# Fitting a minibinder to an ArsR-type helical surface

How can a binder cover a greasy patch of helix while accommodating the charges around it? That is the problem posed by this site on the HTH arsR-type domain-containing protein from Methanobrevibacter, where methionine, isoleucine and leucine lie among lysine, arginine and aspartate. Nothing here has been tested at the bench: the structures and all effects on binding are computed.

Target sequence: MDIKDDMRIISLLLRSKKRVEVLKSLEFEDKIPSKISKDIGDNSNHVSKYLKSLKDADLVVCLNEEDNRYRFYSITDKGSYYLKQVKDKYE

Starting minibinder, 64 residues: MSAAEKRAADLAQGLKIKETLEELAEEESGESKATQEKWERDDVEFFIENSPDFRKAYNLVFGQ

Here is the predicted structure of the unmutated complex.
């Protein structure tokens, strides 16, 4: 595993409890941003920012980018791996 | 792997760790110095606690 990629992802997650909460929200169910916002108690603008950074790191994917009504997000295998790595830090 | 080869690999890894920490610090230059220092400490402590190979490589560059 490339240590640079590992360090950058861990740094992202250690610095933002909210991004970890987004990953937890998606751990067992794909969701649209409004549901994620309710799960983590944050507004849609913040959730959009969290999802962008998580998607850019390949920790989540958008299942239907072509549909302009609802965008479902899913945690990736990589996202699940890193969630497990940091989860105990936030419990 | 020979001891010399392992030591060279650990050093190369330690230099990559140093480079990555420097890149993260540059990206975060808009944050307070106290915040930046806390974030680097949290990153390093996380990896040292969870990776003996990281600890070995890190200490070659930043240790004694």
């Amino acid at each position: 595993m490339d240590i640079k990629d590992d360090m950058r992802i861990i740094s992202l997650l250690l610095r933002s409890k909210k991004r970890v909460e987004v990953l937890k929200s998606l751990e067992f169910e794909d969701k649209i941003p409004s549901k994620i916002s309710k799960d983590i108690g944050d507004n849609s603008n913040h959730v959009s920012k969290y999802l962008k950074s998580l998607k850019d790191a390949d920790l989540v994917v958008c299942l239907n980018e072509e549909d302009n009504r609802y965008r479902f997000y899913s945690i990736t295998d990589k996202g699940s791996y890193y969630l497990k790595q940091v989860k105990d830090k936030y419990e | 792997m020979s001891a010399a080869e392992k030591r060279a690999a650990d050093l190369a890894q330690g230099l990559k760790i140093k480079e990555t920490l420097e890149e993260l610090a540059e990206e975060e230059s808009g944050e307070s110095k106290a915040t930046q220092e806390k974030w680097e400490r949290d990153d390093v402590e996380f990896f040292i606690e969870n990776s003996p190979d990281f600890r070995k490589a890190y200490n070659l560059v930043f240790g004694q």

The binder has three helices. Its Ile17, Thr20 and Leu21 (helix 1), Phe47 (helix 2) and Phe54 (helix 3) gather around target Met7, while its acidic side chains pair with target Lys4, Arg8 and Arg15. Each round edits the working design, meaning the best binder so far, and is judged against it.

## Round 1: Leu21Asp/Phe46Ala

For the Leu21Asp/Phe46Ala variant, predicted affinity falls sharply. Beforehand, Leu21 rests on target Met7, and Phe46 in helix 2 covers target Ile10, Leu14, Gln85 and Val86. The variant cannot be placed reliably on the target, so its contacts are unknown. A charge beside methionine and the loss of a large ring could both be costly, but their shares cannot be separated. Neither edit is kept.

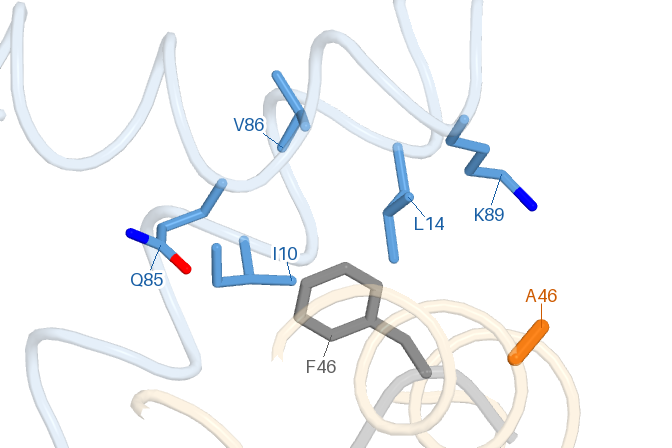
Phe46Ala near target Ile10, Leu14, Gln85 and Val86, with the old side chain gray, the new one orange and target residues blue. These views use one predicted model apiece and draw its polar contacts as dashes; the text counts only contacts that most of the models share.

## Round 2: Glu28Gln

The Glu28Gln edit is predicted to leave affinity about the same. Glu28, in helix 1, forms a salt bridge with target Arg15, whereas neutral glutamine only grazes target Ser11 and Arg15. That bridge seems to contribute little, and the starting design stays.

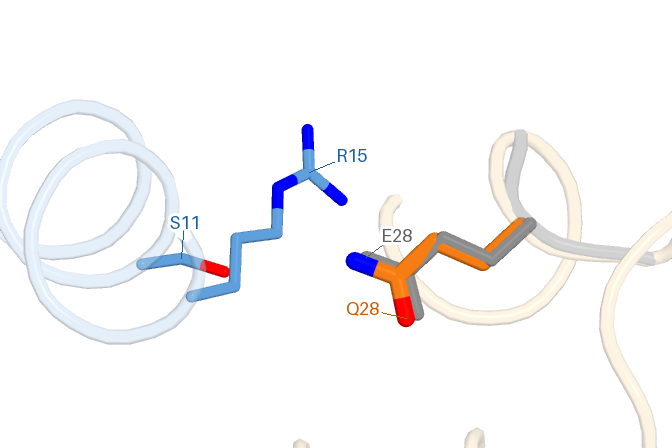
Glu28Gln beside target Ser11 and Arg15.

## Round 3: Asp43Leu

With Asp43Leu, modelled binding shows a large gain. Asp43, in helix 2, hydrogen-bonds to target Ser11 and pairs with target Arg15. Leucine gives up both bonds and nestles against target Met7, Ile10 and Ser11. Stripping water from a carboxylate is expensive, and the aspartate's bonds probably fail to repay that cost, while leucine buries nonpolar surface. The edit enters the working design.

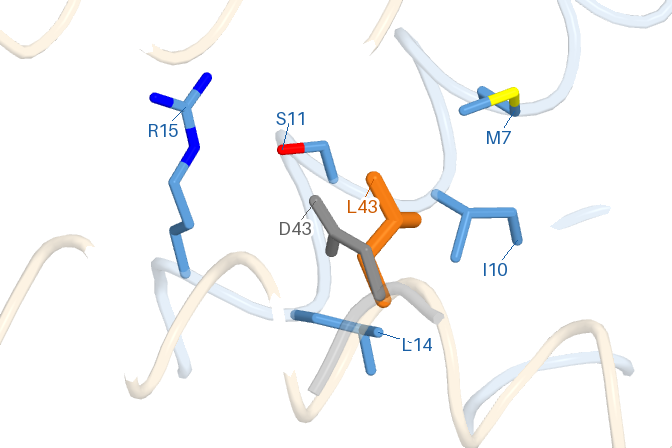
Asp43Leu among target Met7, Ile10, Ser11, Leu14 and Arg15.

## Round 4: Glu28Gln/Asn50Arg

For Glu28Gln/Asn50Arg, predicted affinity rises. Gln28 lies against target Arg15 without the salt bridge. In helix 2, Asn50 has no stable partner, and Arg50 just brushes target Gln85. Round 2 hints that the arginine is responsible, but that comparison predates Leu43, and so faint a contact explains little. Both edits are carried forward.

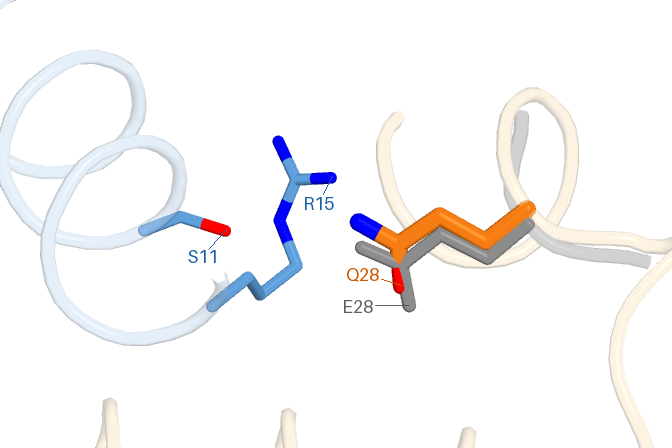
Glu28Gln with target Ser11 and Arg15.

## Round 5: Glu31Leu/Trp39Asn

The Glu31Leu/Trp39Asn pair has little effect on computed affinity. Loop position 31 makes no lasting target contact with either side chain, and in helix 2 asparagine leans on target Arg15 as tryptophan does. The large ring appears dispensable. Neither edit is adopted.

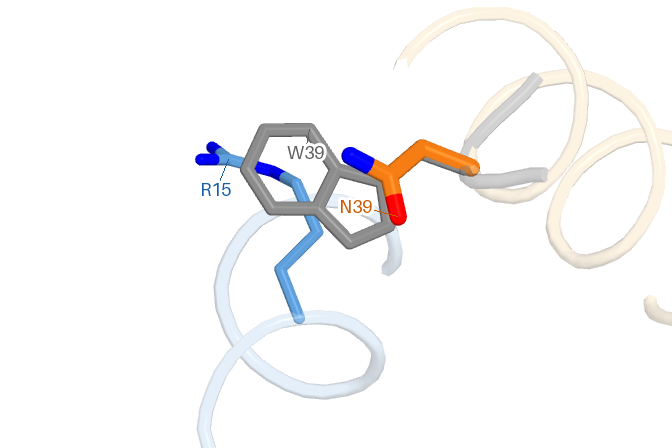
Trp39Asn beside target Arg15.

## Round 6: Lys56Arg

Predicted binding for Lys56Arg is on a par with the working design. This helix 3 edit preserves the positive charge, and neither side chain engages the target. Lys56 stays.

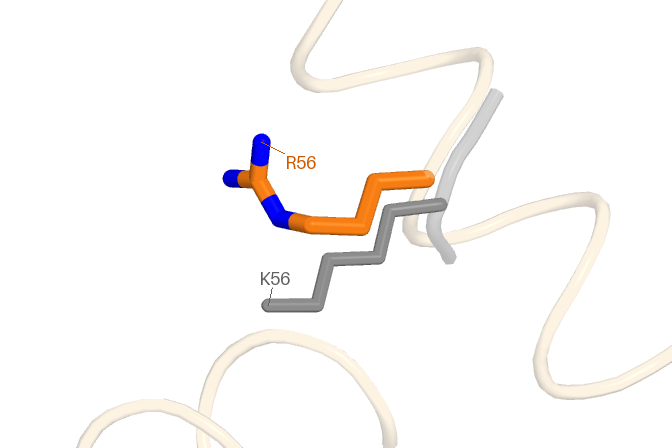
Lys56Arg, with no target residue near enough to draw.

## Round 7: Glu27Trp

For the Glu27Trp variant, expected affinity falls. Glu27, in helix 1, forms a salt bridge with target Arg8, which tryptophan scarcely reaches. Elsewhere, binder Lys16 and Glu19 gain contacts with target Lys4, including a salt bridge from Glu19, while binder Phe54 loses target Met7. The cost may come from the missing charge pair, the altered packing or both. Glu27 is retained.

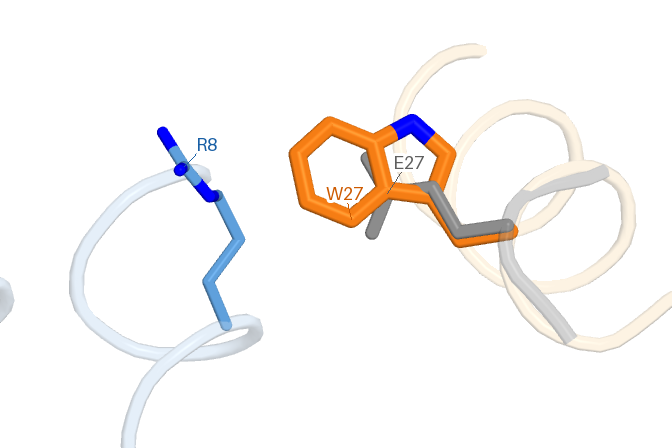
Glu27Trp next to target Arg8.

## Round 8: Gln13Leu

The Gln13Leu edit leaves modelled affinity essentially unchanged. Both side chains sit against target Ile3 from helix 1, so a greasier residue apparently adds little to this contact. Gln13 remains.

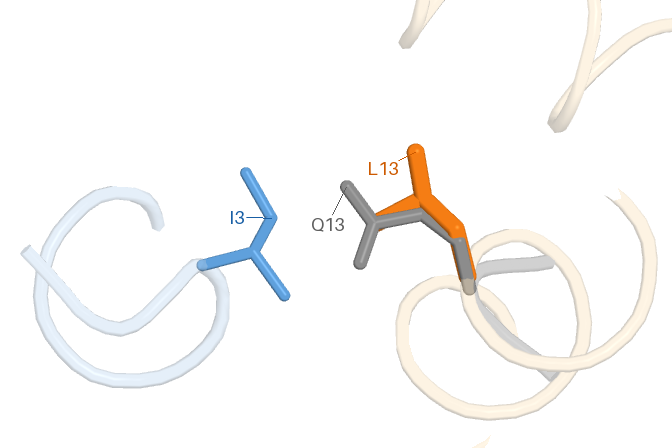
Gln13Leu alongside target Ile3.

## Round 9: Lys6Gln

For Lys6Gln, the binding prediction is parity with the working design. The edit removes a charge early in helix 1, where neither residue has a steady target partner. It is not kept.

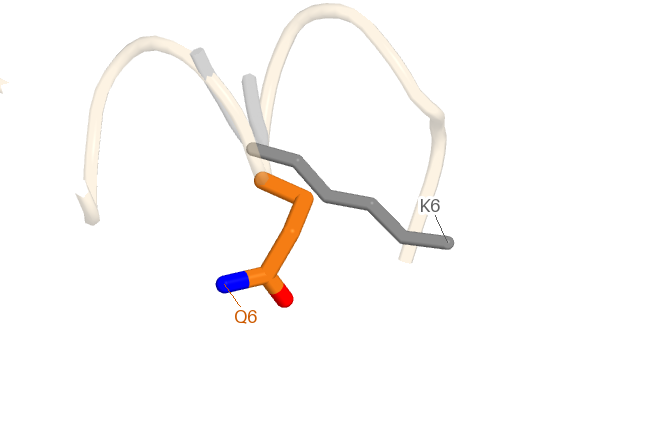
Lys6Gln, with no target residue within drawing distance.

## Round 10: Trp39Asp/Arg50Tyr

With Trp39Asp/Arg50Tyr, predicted affinity drops. Aspartate keeps tryptophan's contact with target Arg15 but forms no salt bridge. Tyrosine skims target Tyr81 and Gln85, much as arginine skims the latter. These similar contacts do not explain the loss, and neither edit is tested alone. Both are set aside.

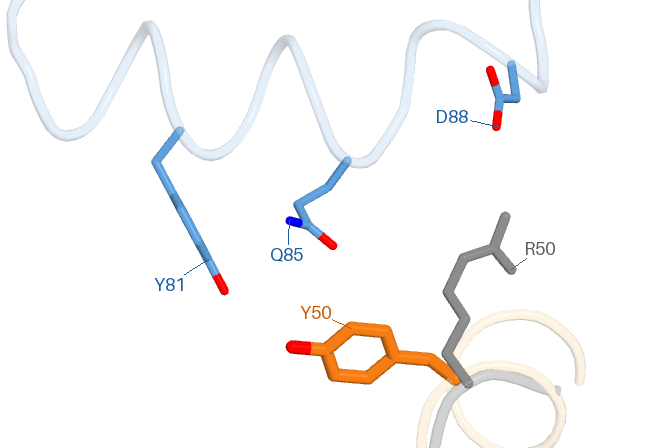
Arg50Tyr near target Tyr81, Gln85 and Asp88.

## Round 11: Trp39Asn

On its own, Trp39Asn is expected to preserve affinity. Asparagine again takes over the contact with target Arg15, supporting the inference from round 5 that this position needs no ring. With nothing gained, Trp39 stays.

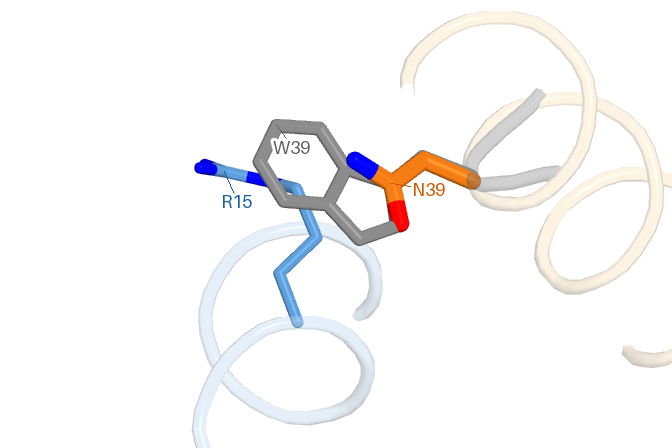
Trp39Asn with target Arg15.

## Round 12: Trp39Gln/Leu43Phe

Computed binding for Trp39Gln/Leu43Phe shows a large loss. Gln39 lets go of target Arg15, while Phe43 meets the same target residues as leucine: Met7, Ile10 and Ser11. Binder Glu19 gains a salt bridge to target Lys4, but binder Lys16 loses its bridge to target Asp2, and binder Phe47 leaves target Ile3. The bulkier ring may be levering the interface out of position, although a cost from Gln39 cannot be excluded. Both edits are dropped.

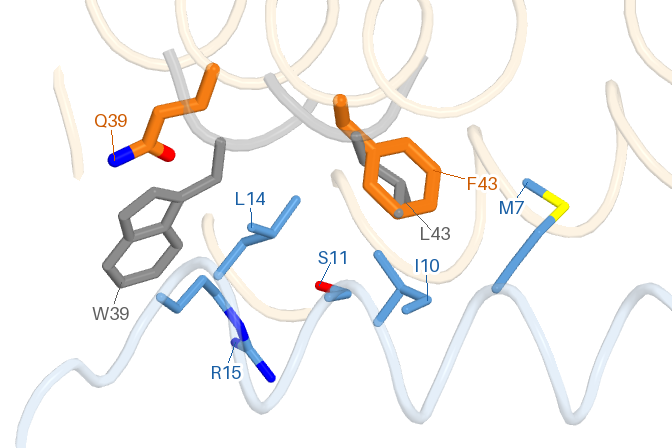
Trp39Gln/Leu43Phe with target Met7, Ile10, Ser11, Leu14 and Arg15.

## Round 13: Asp42Met/Phe54Ala

For Asp42Met/Phe54Ala, modelled affinity falls steeply. In helix 2, methionine settles onto target Leu14, which aspartate hardly reaches. Alanine, however, abandons the phenylalanine's contacts with target Ile3 and Met7. The resulting gap in hydrophobic packing is the likelier cause, though the pairing leaves this unproven. The working design stands.

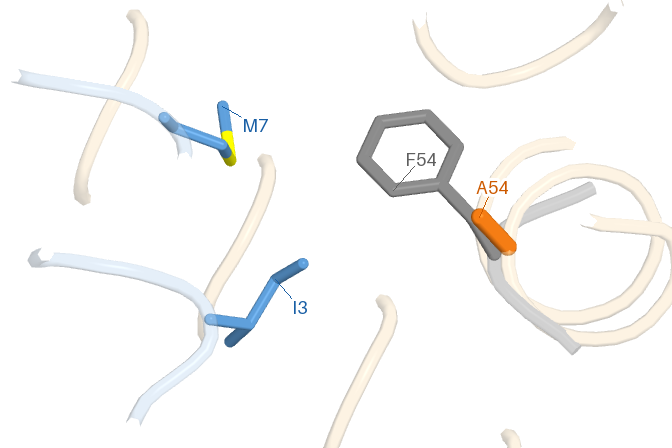
Phe54Ala near target Ile3 and Met7.

## Round 14: Phe46Arg/Arg50Lys

The Phe46Arg/Arg50Lys pair is predicted to compromise affinity. Arg46 keeps the contact with target Leu14, hydrogen-bonds to the backbone of target Gln85 and pairs with target Asp88, but no longer covers target Ile10 and Val86. Lys50, like arginine, stays at the fringe, brushing target Asp6 and Gln85. Binder Leu43 picks up target Leu14, and binder Lys38 approaches the like-charged target Lys89. The new polar bonds plausibly fail to replace the ring's packing, though Lys50 may contribute. Neither edit is kept.

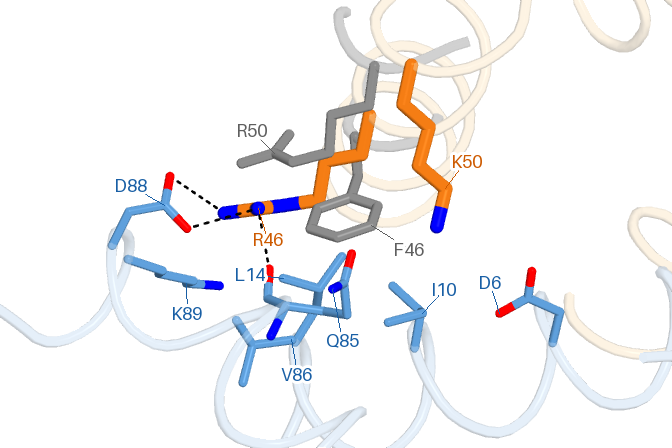
Phe46Arg/Arg50Lys amid target Asp6, Ile10, Leu14, Gln85, Val86, Asp88 and Lys89.

## Round 15: Gln28His/Trp39His

Modelled binding for Gln28His/Trp39His roughly matches the working design. Both positions keep their contact with target Arg15 and add hydrogen bonds to it, and binder Glu31 adds a salt bridge there. Such bonds may merely replace those the arginine makes with water. The edits are not adopted.

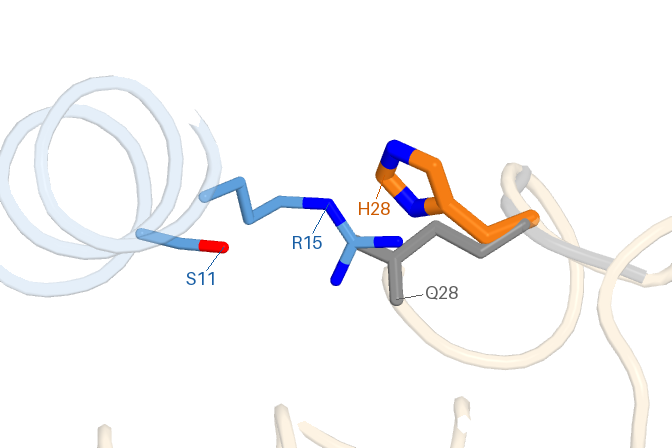
Gln28His beside target Ser11 and Arg15.

## Round 16: Ala3Lys/Trp39Tyr

For Ala3Lys/Trp39Tyr, predicted affinity stays level. Position 3, in helix 1, has no persistent target contact before or after, and tyrosine takes tryptophan's place against target Arg15. Neither edit goes forward.

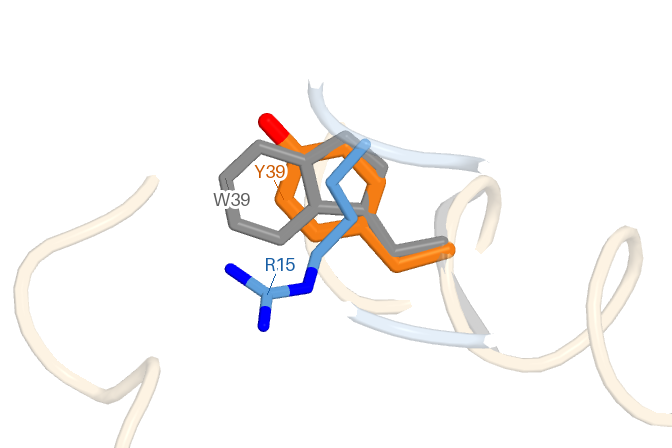
Trp39Tyr next to target Arg15.

## What this target wants from a binder

The best design is the Glu28Gln/Asp43Leu/Asn50Arg variant from round 4. It has a confidently modelled interface and is predicted to bind far better than the start.

Final sequence: MSAAEKRAADLAQGLKIKETLEELAEEQSGESKATQEKWERDLVEFFIERSPDFRKAYNLVFGQ

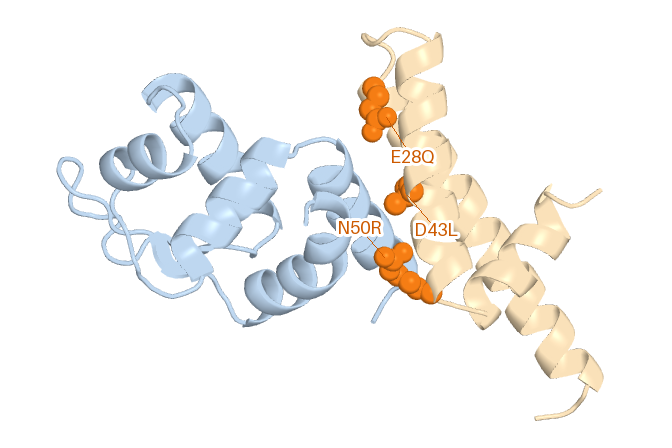
The final complex, with the target pale blue, the binder pale orange and side chains that differ from the start as orange spheres.

The predictions favor close hydrophobic cover over target Ile3, Met7, Ile10 and Leu14. The clearest evidence is at binder position 43, where leucine far outperforms aspartate. Paired edits suggest keeping binder Leu21, Phe46 and Phe54, and avoiding charges at 21 or 46, truncation of either ring, and extra bulk at 43. Binder Ile17, Thr20 and Phe47 share this surface but are never varied.

At the polar edge, the predictions favor binder Glu27 over tryptophan opposite target Arg8, and Gln28 together with Arg50, for reasons the contacts leave unclear. Binder positions 28 and 39 accept several neutral side chains, although the variants carrying aspartate or glutamine at 39 fare worse alongside a second edit. Extra bonds to target Arg15 bring no evident benefit, so the predictions reward a well-fitted nonpolar center more than added polar bonds around it.